Designing a nanobody against a hemerythrin-like protein

The target is a hemerythrin-like domain-containing protein from an Anaerolineaceae bacterium.

Target sequence: MINWEPNMSTGDDHTDAQHRALIEKFNELSEVFSGTNQAEMRRAAAELLDFLQFYAAWHFEQEEILMEQKRCPLAETNKAAHADFLQRFGDFYTRWQLTNMDINLARATYQSLADWIVNHILTIDVHLRDCL

Starting nanobody, numbered sequentially rather than by an antibody scheme: EVQLVESGGGLVQAGGSLRLSCVASGIGASLDFMAWYRQPPGNERDWVATIVDKSIYYADSVKGRFTVSRDNAKNTLYLQMNSLEPEDTATYYCWDIYNKIWGQGTLVTVSS

Backbone model:
Amino acid sequence: MINWEPNMSTGDDHTDAQHRALIEKFNELSEVFSGTNQAEMRRAAAELLDFLQFYAAWHFEQEEILMEQKRCPLAETNKAAHADFLQRFGDFYTRWQLTNMDINLARATYQSLADWIVNHILTIDVHLRDCL
Amino acid sequence: EVQLVESGGGLVQAGGSLRLSCVASGIGASLDFMAWYRQPPGNERDWVATIVDKSIYYADSVKGRFTVSRDNAKNTLYLQMNSLEPEDTATYYCWDIYNKIWGQGTLVTVSS
């Protein structure tokens, strides 16, 4: 469960809204893994992971466009971090589909993805305010 | 193919209200991942609001004045605009984020 904190704000309301939406979807996924019904968990996880794959890519593109427009010092660092995340998520998603949507694999991977998102916001994205 | 048609724009006095509609149609049409944008005359499109499933996020400039709702039975997204100001004058567009489809837009003119 990820809680939005004021220190996550980037200074840009559209970017912050995109981050809040991303966090809400990760929290929904966290609730799925706290359940006990395997069939329900598998179906819900498949829907949320499919959404997250699309949403993260879209959000990263919006953020990269903004940082490029503002000539932010961290623009290239951010782009590289985003590419790495999308590669790792894509590799996980492919393996997960090949395992018939093994919930244990998704649960084990979720923590790494959630930790990445929080660290990325707090170490890179919050510096958007310095170039607005 | 998904199609979006906005309506409800018009001329309104400052302080007034309007409700815009965005009707979505076609295979794959859904109201779950949508946005409202506006383009003031001579300017670029500005973000107004984003709809992600049950959550709705607003630009700071419209918070408290604009409200998004939807009627899934009519496959229609609404933008209720209250306390309109001349700065709200723009062509308003709905956007299907997943399918990457824009509507044609509907013009709102707020006179002082």

All structures and outcomes here are model predictions, not experimental measurements.

1. The first candidate pairs G28S in the binder's CDR1, where glycine makes no lasting target contact, with I97P in CDR3, where isoleucine rests against target W58. What do these replacements do to predicted affinity? They raise it greatly, and the candidate becomes the parent sequence. S28 also has no lasting contact, while P97 still meets W58. Proline may favorably reshape the loop, but neither replacement can be credited alone.

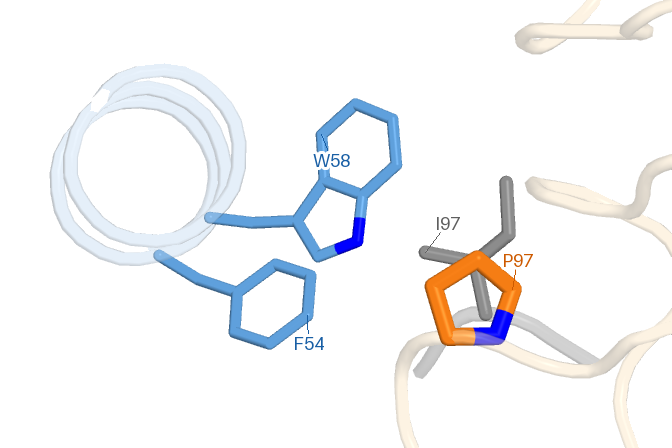
I97P beside target F54 and W58, with the old side chain gray, the new one orange and target residues blue. These views use one predicted model apiece and draw its polar contacts as dashes; some don't hold up in repeat predictions, and the text doesn't count them.

2. P97G removes the binder's proline ring from target W58. Would this candidate be predicted to bind better or worse than the parent sequence? Better, so it is carried forward. G97 only grazes target F54, but binder W95 now reaches W58 and framework Y37 meets target H14, while binder F33 loses target F51. Glycine probably leaves room for larger neighbors to settle in.

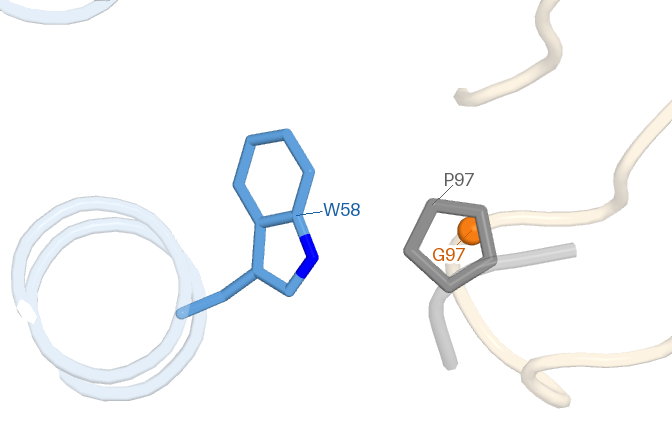
P97G beside target W58.

3. S55W replaces a CDR2 serine that hydrogen-bonds to target E24. Is predicted binding weaker? Yes, much weaker, and S55 stays. Tryptophan lies against E24 without the hydrogen bond. A small hydroxyl probably suits this carboxylate better than a bulky ring.

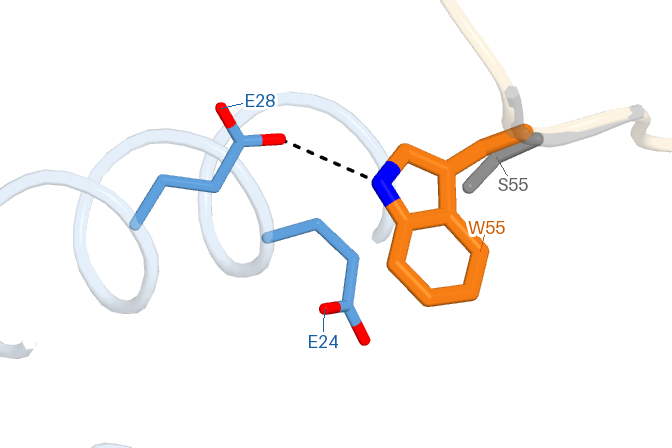
S55W near target E24 and E28.

4. W95L changes the CDR3 tryptophan that leans on target W58. What is the predicted consequence for binding? Decline, and a steep one. No reliable pose emerges. Leucine is still hydrophobic, but likely lacks the reach and broad face of an indole ring.

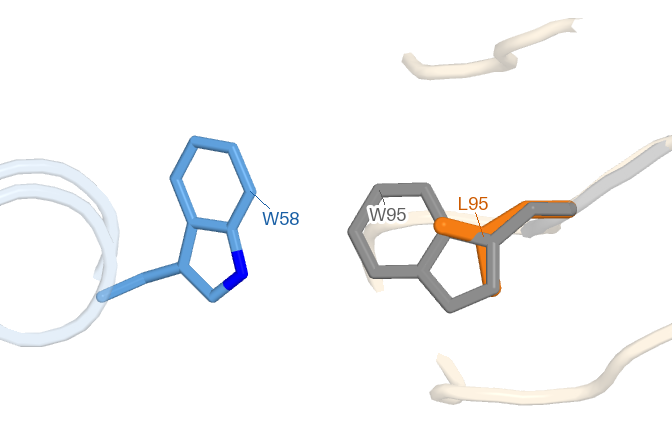
W95L overlaid on the parent's pose, beside target W58.

5. V52G strips away a CDR2 side chain that touches target F51. What happens to predicted affinity? It falls sharply. The candidate has no dependable placement on the target. Glycine may leave a gap beside F51 and loosen the loop.

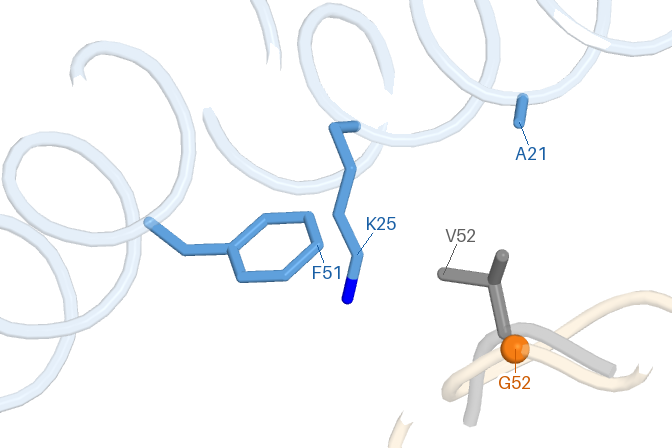
V52G overlaid on the parent's pose, near target A21, K25 and F51.

6. Y57F removes the hydroxyl from a CDR2 tyrosine that lies along target A17, R20 and A21 and hydrogen-bonds to E24. Is the modelled binding better or worse? Far worse, with the pose left uncertain. The ring alone is not enough, suggesting that the polar tip matters in this parent sequence.

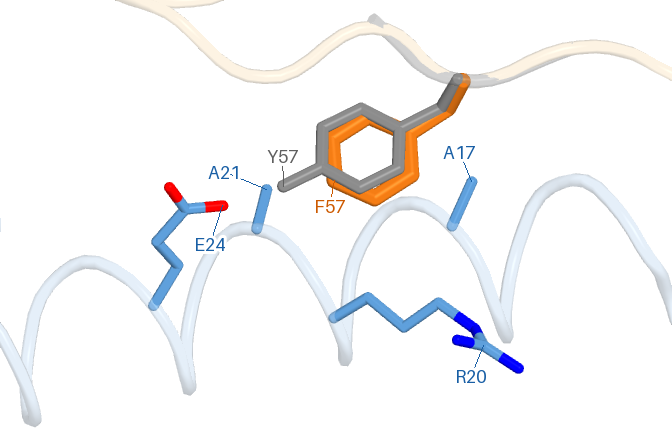
Y57F overlaid on the parent's pose, near target A17, R20, A21 and E24.

7. A59Y enlarges a CDR2 alanine that just brushes target D13. Is this candidate expected to bind less well? Yes, by a wide margin. With no trustworthy pose, crowding is only a guess, but binder W47 and D60 already sit against D13 and may leave little room.

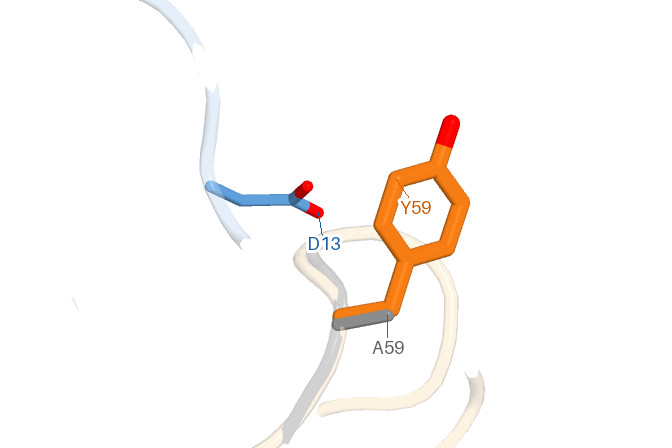
A59Y overlaid on the parent's pose, beside target D13.

8. This candidate combines F33V and Y57W. Binder F33, in CDR1, nestles against target F54, Y55 and W58, while Y57 spans target A17, R20, A21 and E24. Which word sums up the predicted change in binding? Decline, a large one. No convincing pose is found. Valine may underfill the aromatic patch and tryptophan may fit poorly along the helix, but their effects cannot be separated.

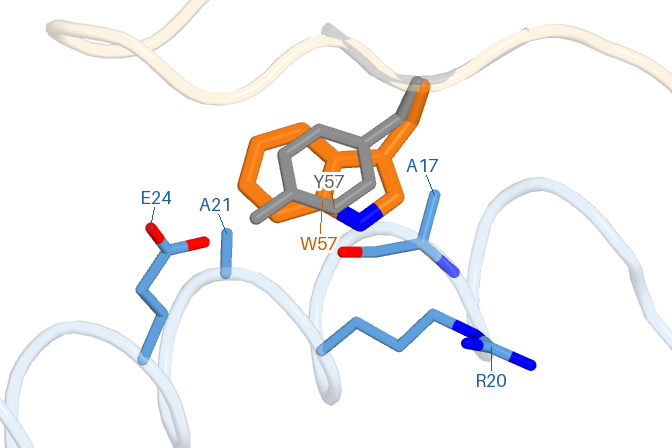
Y57W overlaid on the parent's pose, near target A17, R20, A21 and E24.

9. Y57E puts an acid in place of the binder tyrosine that touches target R20 and hydrogen-bonds to E24. What does it do to computed affinity? It greatly reduces it, leaving no clear pose. Glutamate could in principle pair with R20, but it gives up the ring and may reach far enough to repel E24.

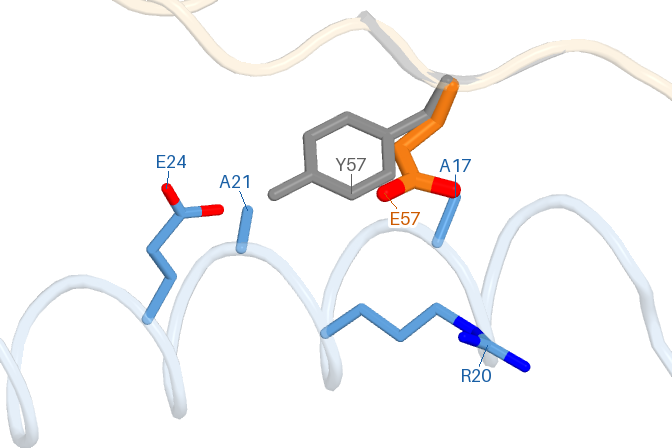
Y57E overlaid on the parent's pose, near target A17, R20, A21 and E24.

10. F33L alone changes the binder ring that meets target F54, Y55 and W58. Would predicted binding be better or worse than the parent's? Much worse. The nanobody adopts a different pose, with L33 against target L74 and H127. The original patch seems to need a flat aromatic partner, beyond mere hydrophobicity.

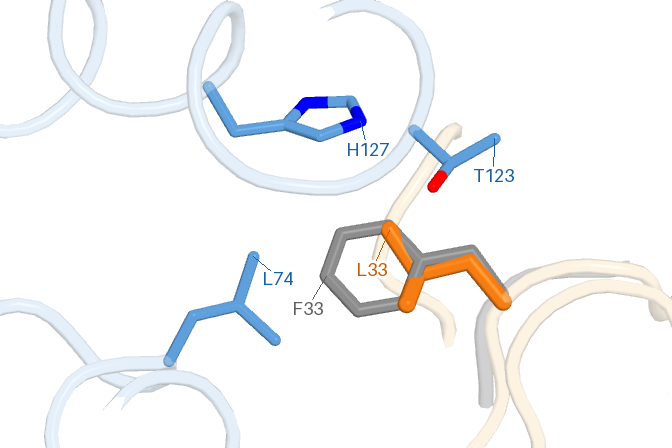
F33L near target L74, T123 and H127, with the earlier binder overlaid on the candidate's pose.

11. F33S and Y57Q put polar side chains where binder rings meet the target's F54, Y55 and W58 patch and its A17 to E24 stretch. Is the candidate a poorer binder in the prediction? Yes, far poorer, and its placement is unresolved. Losing both rings plausibly removes too much packing, though each replacement's share is unknown.

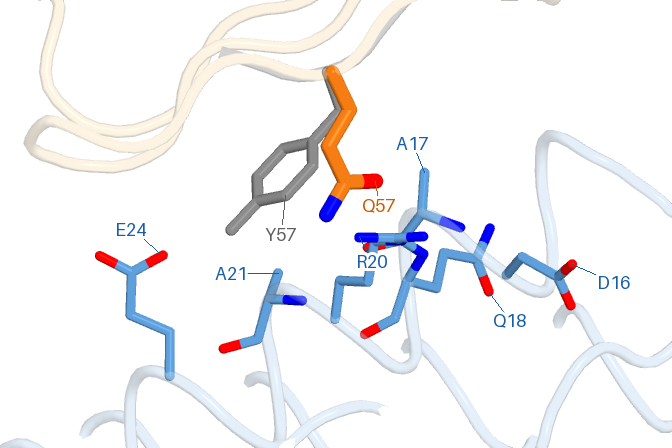
Y57Q overlaid on the parent's pose, near target A17, R20, A21 and E24.

12. S55N offers an amide in place of the binder hydroxyl bonded to target E24. How is binding predicted to change? Decline, so serine remains. N55 makes only glancing contact with E24. Asparagine can donate hydrogen bonds, but apparently lacks the right geometry here.

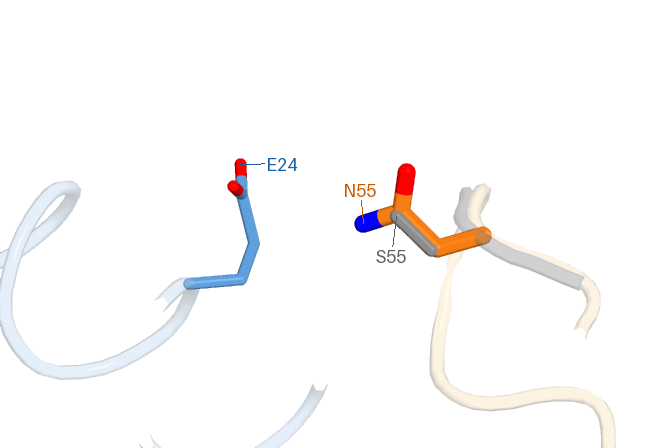
S55N beside target E24.

13. D53S neutralizes a CDR2 aspartate that forms a salt bridge with target K25 and lies close to target E28. What does this do to predicted affinity? It raises it, and the candidate becomes the parent sequence. S53 hydrogen-bonds to K25. Serine keeps a polar link while shedding the repulsion from E28, which probably outweighs the lost salt bridge.

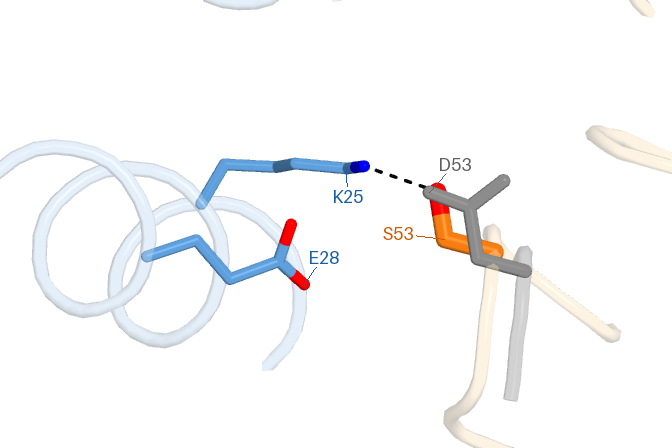
D53S near target K25 and E28.

14. F33L is now made in the S53 parent, where binder F33 still contacts target F54, Y55 and W58. Is binding expected to be better or worse? Far worse, this time without any credible pose. The apparent need for a ring holds in both backgrounds.

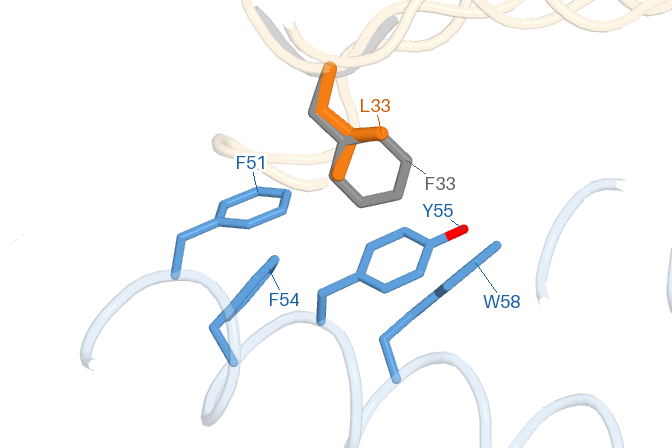
F33L overlaid on the parent's pose, near target F51, F54, Y55 and W58.

15. This candidate carries Y57D and Y98M. Binder Y57 now touches target A17, R20 and A21 without its E24 hydrogen bond, and CDR3's Y98 covers target F51 and F54. Is predicted binding worse? No, it is about the same, and the parent sequence is kept. D57 touches A17 and forms a salt bridge with R20, while M98 retains both phenylalanine contacts. Binder V52 gains target Y55, and binder S55 settles against target A21 and E24. Being shorter than glutamate, aspartate may reach R20 while avoiding E24, but the different parent and second replacement blur that comparison.

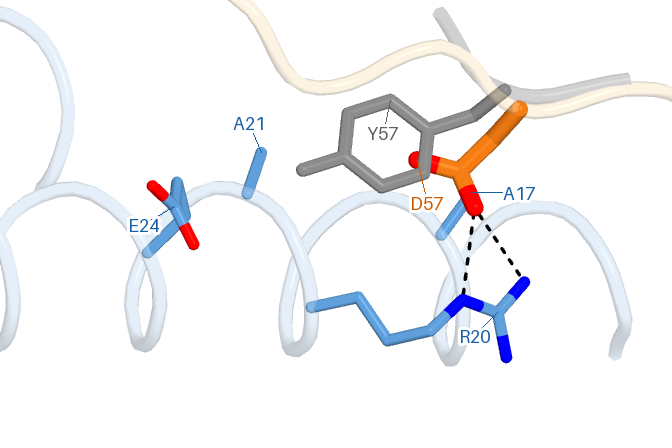
Y57D near target A17, R20, A21 and E24.

16. V52Y enlarges the binder valine that sits against target A21 and F51. What verdict describes the predicted effect on binding? Decline, and a severe one. No firm pose results. Taken with V52G, this suggests a snug space that glycine underfills and tyrosine overfills.

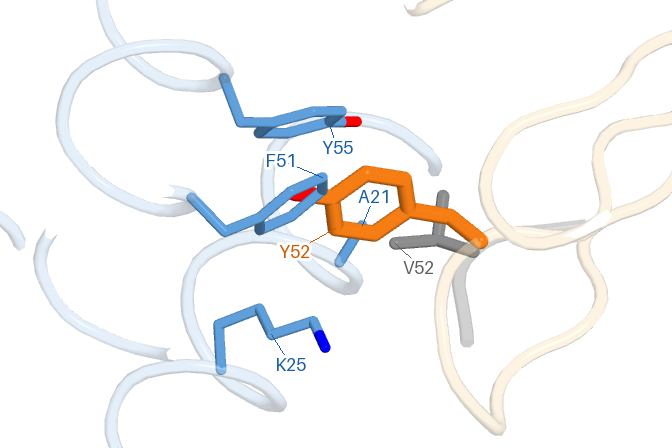
V52Y overlaid on the parent's pose, near target A21, K25, F51 and Y55.

17. S53Y replaces the binder serine hydrogen-bonded to target K25, and K100N replaces a CDR3 lysine that skims target W58 and E61. What becomes of predicted affinity? It drops greatly, and the pose is undetermined. Tyrosine may crowd K25, or the lysine's charge may have helped near E61; this pair cannot tell us which.

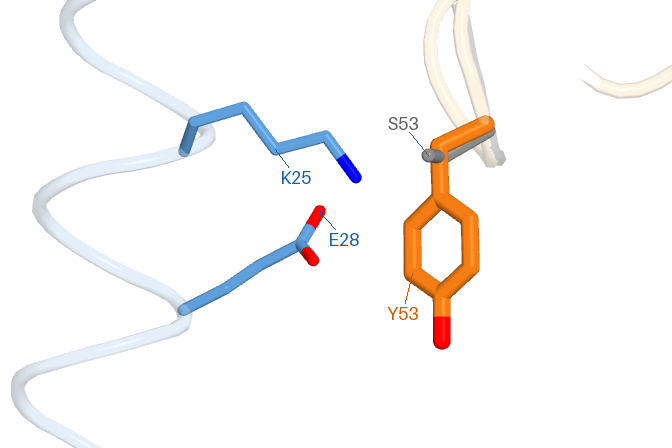
S53Y overlaid on the parent's pose, near target K25 and E28.

The best design overall is candidate 13, carrying G28S, I97G and D53S relative to the start. It is predicted to bind far better than the starting nanobody, with a confidently modelled interface.

Final sequence: EVQLVESGGGLVQAGGSLRLSCVASGISASLDFMAWYRQPPGNERDWVATIVSKSIYYADSVKGRFTVSRDNAKNTLYLQMNSLEPEDTATYYCWDGYNKIWGQGTLVTVSS

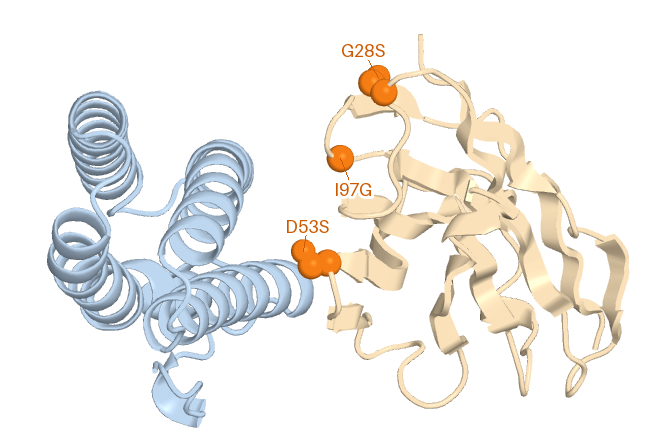
The final complex, with the target pale blue, the binder pale orange and side chains that differ from the start as orange spheres.

The predictions favor covering the target's helical patch of F51, F54, Y55 and W58 with the aromatic binder residues F33 and W95, a compact hydrophobic V52 and a large, mostly nonpolar side chain at 98, where methionine may also serve. Glycine at binder position 97 appears to make room for this packing. In the framework, binder Y37, W47 and D60 hold the target's D13, H14 and A17 region, though none was varied.

Along the target's charged stretch, the predictions favor small hydroxyls, with binder S53 at K25 and binder S55 near E24. Tyrosine is the best-supported choice at binder position 57, although aspartate was tolerated alongside Y98M. They disfavor shrinking binder residues 33, 52 or 95, adding bulky rings at 52, 55 or 59, and placing a negative charge beside target E28.